# Minibinder substitutions against an anti-sigma factor antagonist

The target was an anti-sigma factor antagonist from Pseudonocardiaceae.

Target sequence: MDFRGCTPYEEHPMSTDVFHDEELVSVDVSREADVVVVRVTGELDMSTLEPVERAVWQELAADPRGLVVDMRDVTFCGSTGLRLLVQARQRATSTRAGFRVVTAMNPTVSRVLEISGLDTVFEQCESVSDAVRELTAAA

Starting binder sequence: SFLEMVENIAERYEEGESPDELANAILGVIEYFRIEGEDADLTADEFIDNVREALEDIDEDDRDYIMDRVEEHFQ

Predicted starting complex, target first:
Amino acid sequence: MDFRGCTPYEEHPMSTDVFHDEELVSVDVSREADVVVVRVTGELDMSTLEPVERAVWQELAADPRGLVVDMRDVTFCGSTGLRLLVQARQRATSTRAGFRVVTAMNPTVSRVLEISGLDTVFEQCESVSDAVRELTAAA
Amino acid sequence: SFLEMVENIAERYEEGESPDELANAILGVIEYFRIEGEDADLTADEFIDNVREALEDIDEDDRDYIMDRVEEHFQ
């Protein structure tokens, strides 16, 4: 069997791989019952905030019934993460959308909320299903 | 009130919370009152003065670090 029977033009996928950096944050948007869920995974800091804010603002512009910010897989949340939550809540309130945060006892998020006392401001949920249920039952 | 929330944060120092954790929390509360507060008319100097007052009993080096972060936020 001749190894040299492969096609002469076999570019490995490496033609698309010039340089790799880890993504520090990813954002996933989904919808259930006219409630928008913005799921954030990774590190929330000044270098990663912009794509998360953009997703939240774009979804709120469509006047949803509610907004859920899902923080269960956030691995770093300092003052920038608190800023996101504060701004998202204010913006949702101004458009009369309901607002919930899913922390699911993630200590990275729940600890900074507790230290700041903002845990009394945000309605925290254990799951997206719980958050959506609460937002759709109240209305 | 803003001062009351920052005083509660400052008490966490006695529980062993780091100056970084305290600064992050304080900056979050500043953002809350600046955007959501019915007391949103506090000036930058008033925010800074309230934080300094709330931190008066913690170690000077740790207070200076936190105050540097707060003052930088307003620059």

All structures and binding changes described here are computational predictions, not experimental observations.

## The face of binder helix 2

The first design combined N24E, E31D and I35H in binder helix 2. N24 had rested on target G78 and S79, E31 had touched target R83 and V86 and hydrogen-bonded to Q87, and I35 had packed against target V86, Q87 and Q90. The variant was predicted to perform far worse than the starting baseline. No reliable bound arrangement emerged, so the damage could not be traced to one substitution.

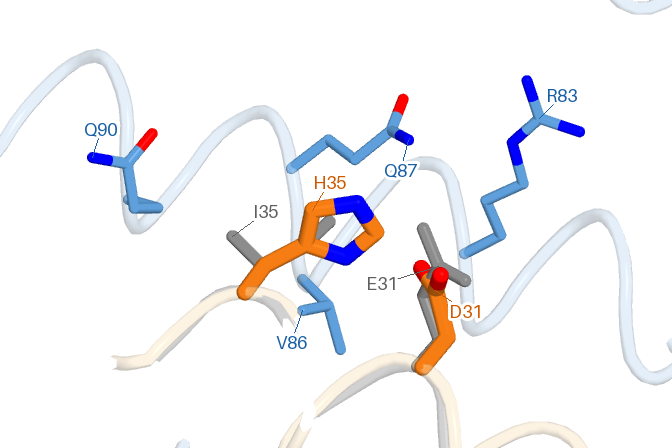
I35H and E31D, overlaid on the earlier pose near target R83, V86, Q87 and Q90, with old side chains gray, new ones orange and target residues blue. Dashes in these pictures mark polar contacts in a single prediction; only those that persist from model to model count as bonds in the text.

Next came E17Q, L27F and I35L. Binder loop residue E17 had formed a salt bridge with target R111 and touched I115, while L27 lay on target S79 and I35 reached Q90. Together they made for a worse predicted binder. F27 still met target S79, but the salt bridge vanished, L35 lost Q90, and binder E21 left I115. Any of these losses might have mattered.

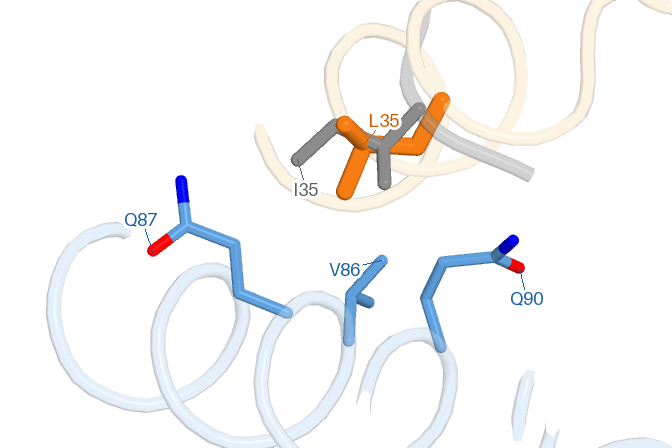
I35L beside target V86, Q87 and Q90.

A25L, L27E and V29H replaced helix 2 residues that had contacted target I115 and S116, S79, and S116, respectively. The predicted advantage went to the baseline by a wide margin. The model could not place this binder with confidence; larger residues at 25 and 29 may have crowded target S116.

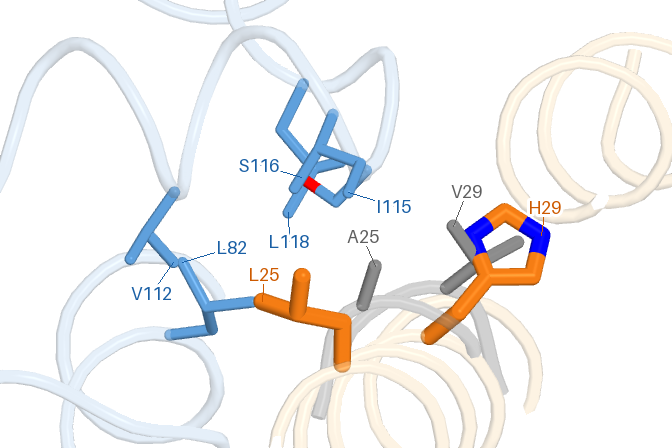
A25L and V29H near target L82, V112, I115, S116 and L118.

## Around target E114 and G78

R12Y altered binder helix 1, where arginine had touched target E114 and I115, making both a salt bridge and a backbone hydrogen bond with E114. The variant was a stronger binder in the model and became the baseline. Y12 kept the packing without either polar bond. Perhaps removing a positive charge near target R111 outweighed their loss.

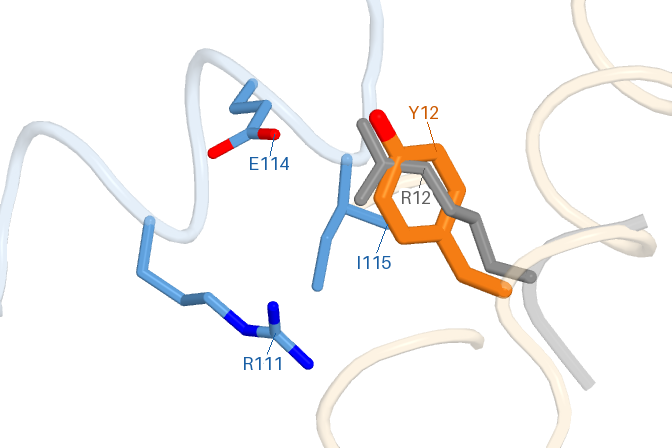
R12Y near target R111, E114 and I115.

N24D was then paired with A40T and D59P. Binder N24 had lain on target G78 and S79, while the two loop residues had no lasting target contact. The combination was computed to be beneficial, and all three were carried forward. D24 kept the same partners and the loops gained none. Aspartate might suit the partial positive charge where the target helix begins at S79, though proline could also have stiffened its loop.

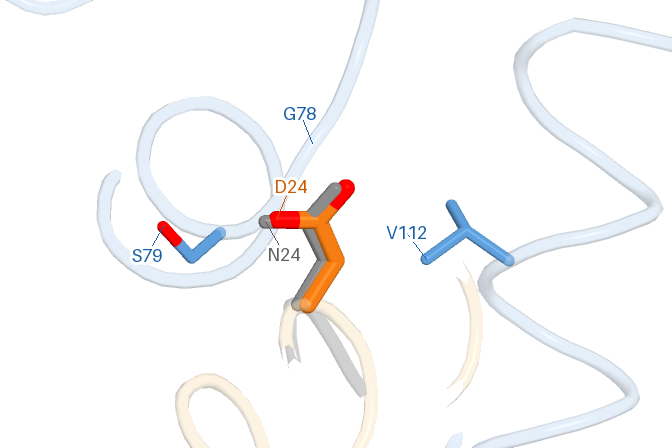
N24D beside target G78, S79 and V112.

## The edges of the interface

E17A and I35V shortened two binder side chains. E17 by now had no steady partner, while I35 still touched target V86, Q87 and Q90. Predicted engagement intensified, and this design became the baseline. A17 grazed target R111 and I115, and V35 kept V86 and Q90. The contacts offered no clear explanation for the gain.

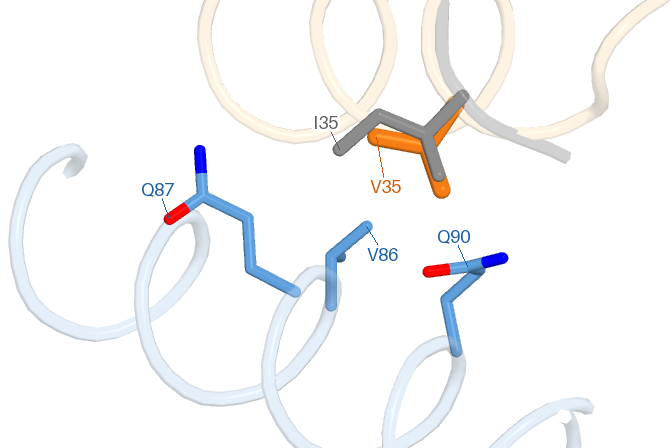
I35V against target V86, Q87 and Q90.

D20R, D45E and D68S changed binder helices 2, 3 and 4 at positions without persistent target contacts. The variant was predicted to perform on par with the baseline, which was retained. Only R20 reached the target, brushing F76, presumably too lightly to matter.

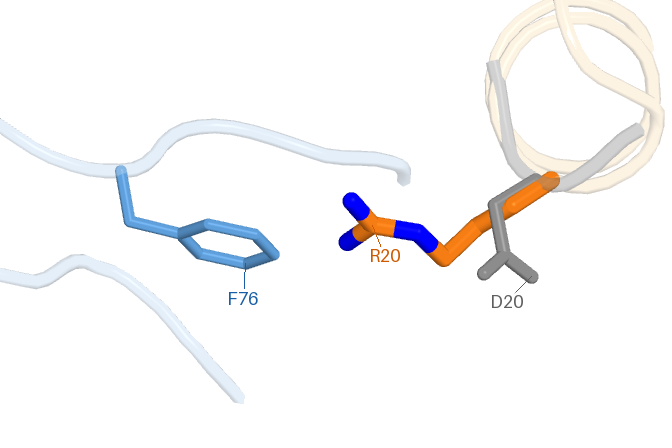
D20R near target F76.

L27Y enlarged the binder leucine resting on target S79. It made for a worse binder in the prediction and was dropped. Tyrosine touched the same serine and gained no other partner. As F27 had also appeared in a weaker design, this spot may suit a branched aliphatic side chain better than a ring.

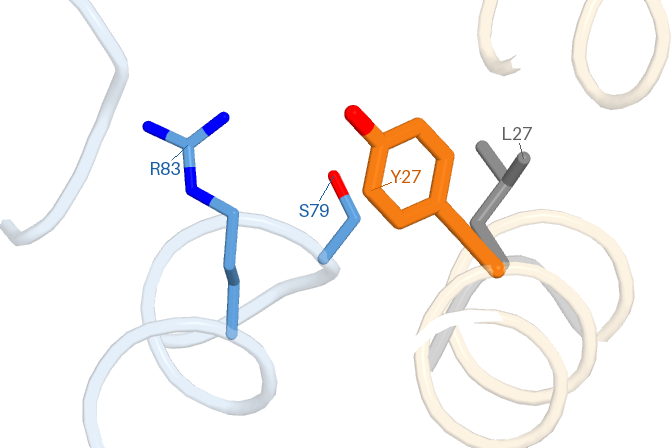
L27Y near target S79 and R83.

## The hydrophobic patch around target L82 and L118

G28M and Y32I lay one turn apart in binder helix 2. G28 had lightly touched target L82, V86 and L118, while Y32 had packed against target V86, L118 and V121. The baseline held a large predicted advantage. M28 reached target L82, L113, L118 and F122, but I32 lost V121 and binder D24 left G78 and S79. Methionine may have wedged the helix away, although losing tyrosine could also have been costly.

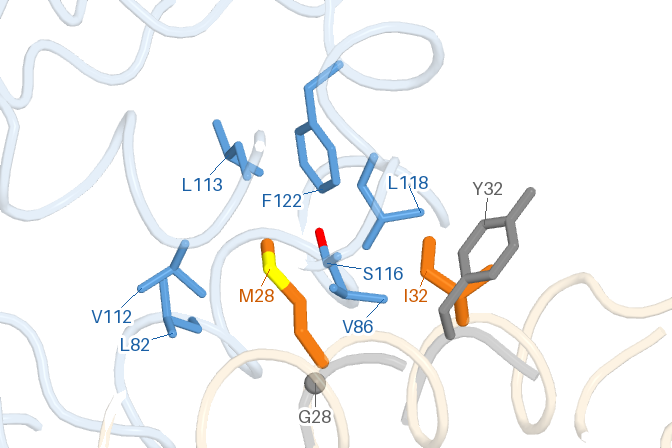
G28M and Y32I among target L82, V86, L113, L118 and F122.

G28N revisited that glycine, alongside R69H and H73I in binder helix 4. R69 had grazed target S79, and H73 had no stable contact. This variant was a much weaker predicted binder than the baseline. N28 touched target S79 and L82 and hydrogen-bonded to S116, while neither helix 4 replacement engaged. Binder D24, L27 and E31 lost target G78, S79 and V86, respectively. Two chemically different replacements had now accompanied lost neighboring contacts, suggesting little room at 28, though neither was tested alone.

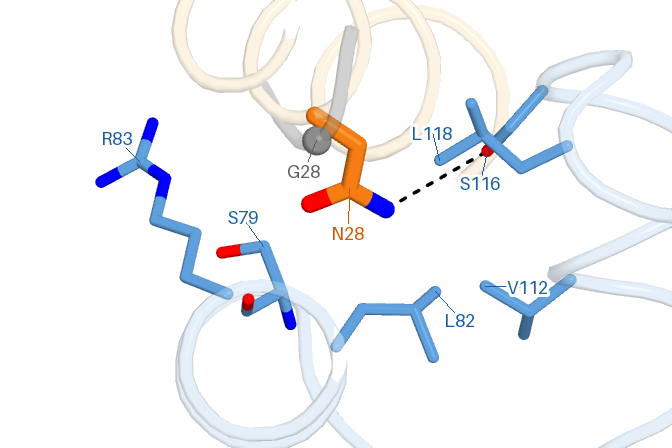
G28N among target S79, L82, V112, S116 and L118.

## The flank along target I115

M5S, A17W and L27H followed. Binder M5 had skimmed target S116, G117 and L118, A17 had brushed target R111 and I115, and L27 had rested on target S79. The set was predicted to be strongly detrimental. S5 lost contact, H27 stayed on target S79, and W17 packed against R111 and I115. Meanwhile binder I9 and E21 lost target I115, and binder Y12 lost its packing on E114, so the bulky tryptophan may have displaced its neighbors.

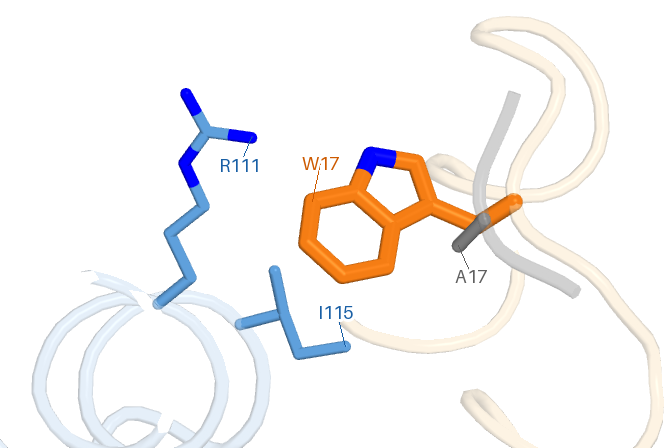
A17W beside target R111 and I115.

Y12A removed a binder ring that touched target E114 and I115 and, in this baseline, hydrogen-bonded to E114. Modelled engagement remained about steady, and Y12 stayed. Alanine only grazed target I115, while binder E36 picked up target Q90. The earlier benefit of R12Y therefore probably owed more to removing arginine than to adding tyrosine.

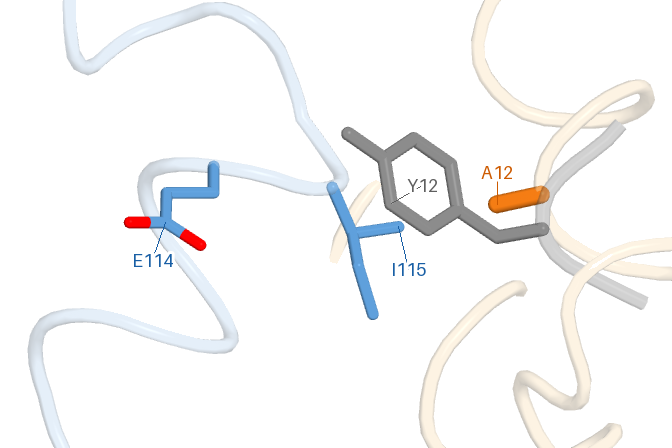
Y12A near target E114 and I115.

## The binder's outer surface

H73Y changed a helix 4 residue with no lasting target contact. The variant was computed to perform about as well as the baseline and was not adopted. Tyrosine found no partner either, which probably explained the tie.

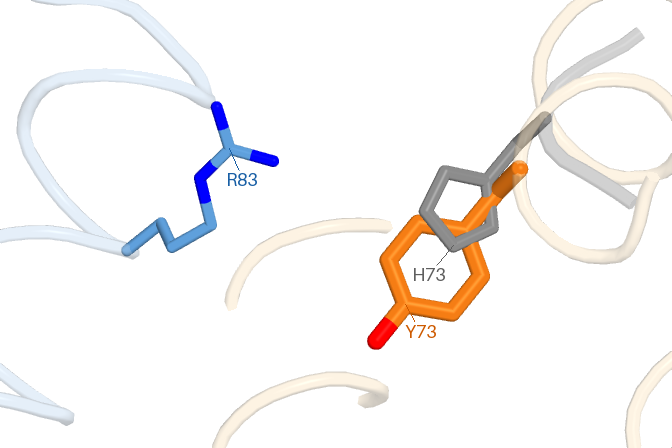
H73Y with target R83.

E56A removed a charge from a binder loop that did not engage the target. Predicted binding was essentially unchanged, so the baseline stood. A56 also made no contact, and binder E36 again met target Q90 without evident benefit.

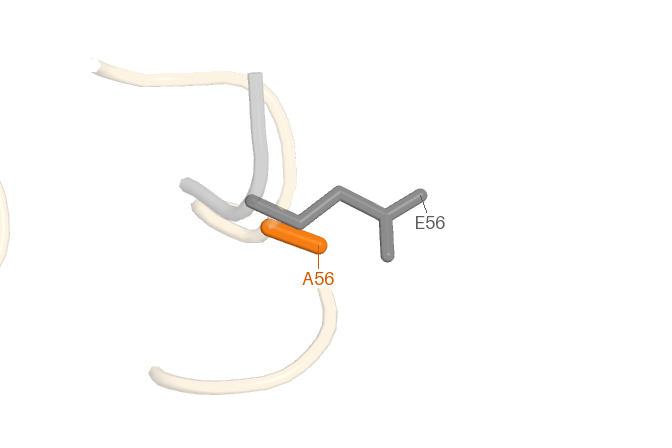
E56A, with no target residue close enough to show.

## The contacts with target R111 and R83

E21V, D24S and E31Q neutralized three acidic residues in binder helix 2. E21 had formed a salt bridge with target R111 and touched I115, D24 had covered target G78 and S79, and E31 had contacted target R83, V86 and Q87. The predicted comparison heavily favored the baseline. S24 kept its partners, but V21 only grazed target I115, Q31 retained only R83, and binder Y12 stopped packing on E114. Losing negative charge near two target arginines was a plausible cause.

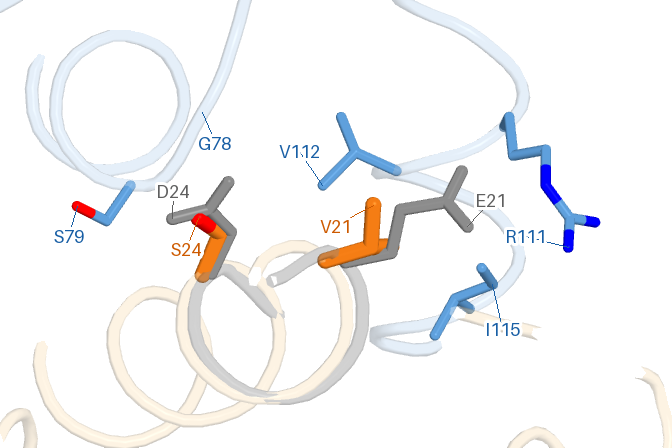
D24S and E21V near target G78, S79, R111, V112 and I115.

I9W, E21D and A25S came next. Binder I9, in helix 1, and A25 had both packed on target I115 and S116, beside the salt bridge from E21 to target R111. The variant was a far weaker binder in the model. W9 traded its packing for a hydrogen bond to the target I115 backbone, S25 added one to the V112 backbone, and D21 lost the salt bridge. Aspartate was probably too short, and the new bonds apparently did not compensate for the losses.

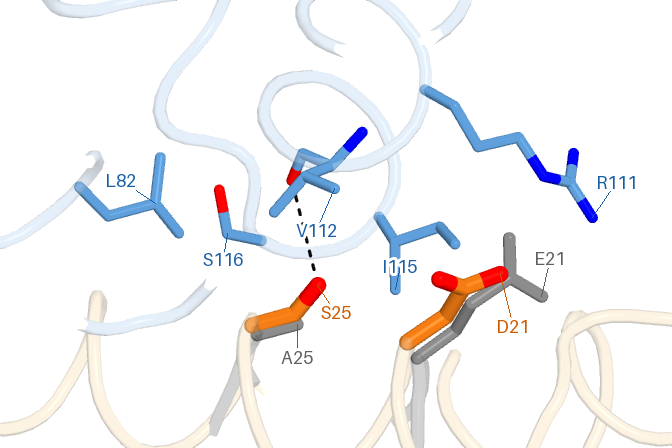
A25S and E21D near target R111, V112, I115 and S116.

## The two ends of the interface

V35I restored the binder's original isoleucine where valine had touched target V86 and Q90. The substitution was predicted to be roughly neutral, and valine stayed. I35 contacted only target Q90, as did binder E36. This suggested that the earlier gain from E17A with I35V came mainly from E17A.

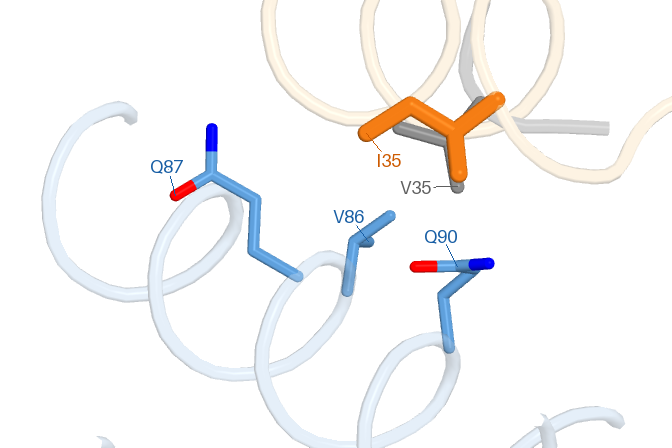
V35I beside target V86, Q87 and Q90.

N8E added a charge to binder helix 1, where asparagine had no consistent target contact. Computed engagement held about level, leaving the baseline in place. E8 likewise found no partner, probably because it lay too far away.

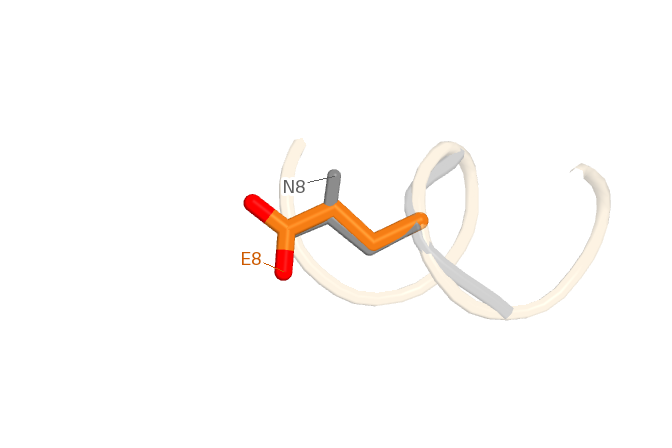
N8E, with no target residue near enough to draw.

## The interface as a whole

The best design carried R12Y, E17A, N24D, I35V, A40T and D59P. It was predicted to bind far better than the starting design, with a confidently modelled interface.

Final binder sequence: SFLEMVENIAEYYEEGASPDELADAILGVIEYFRVEGEDTDLTADEFIDNVREALEDIPEDDRDYIMDRVEEHFQ

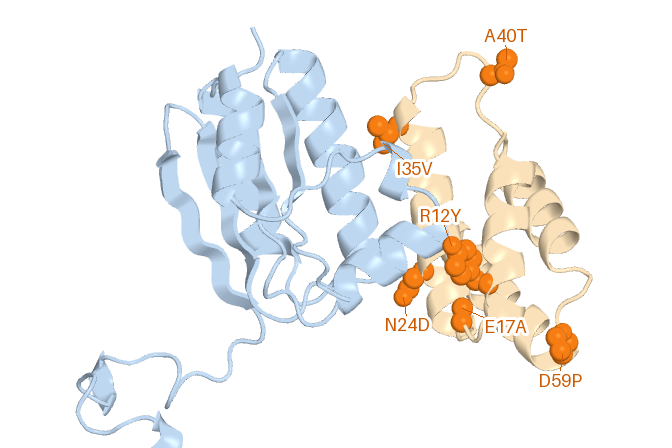
The final complex, with target pale blue, binder pale orange and side chains differing from the start as orange spheres.

The predictions favored a binder whose helix 2 lay close against the target. Its nonpolar contacts came from I9, A25 and V29 around target I115 and S116, L27 on target S79, Y32 over target V86, L118 and V121, and valine or isoleucine at 35 by target Q90. Acidic residues completed the surface: E21 reaching target R111, D24 beside G78 and S79, and E31 by R83 and Q87.

Small residues appeared preferable at binder positions 17, 25 and 28, and either tyrosine or alanine served at 12. The models argued against arginine at 12, rings at 27, bulk near target I115, and shortening or neutralizing the two glutamates, although most of these preferences rested on combined substitutions. Extra contacts did not help when established ones were lost.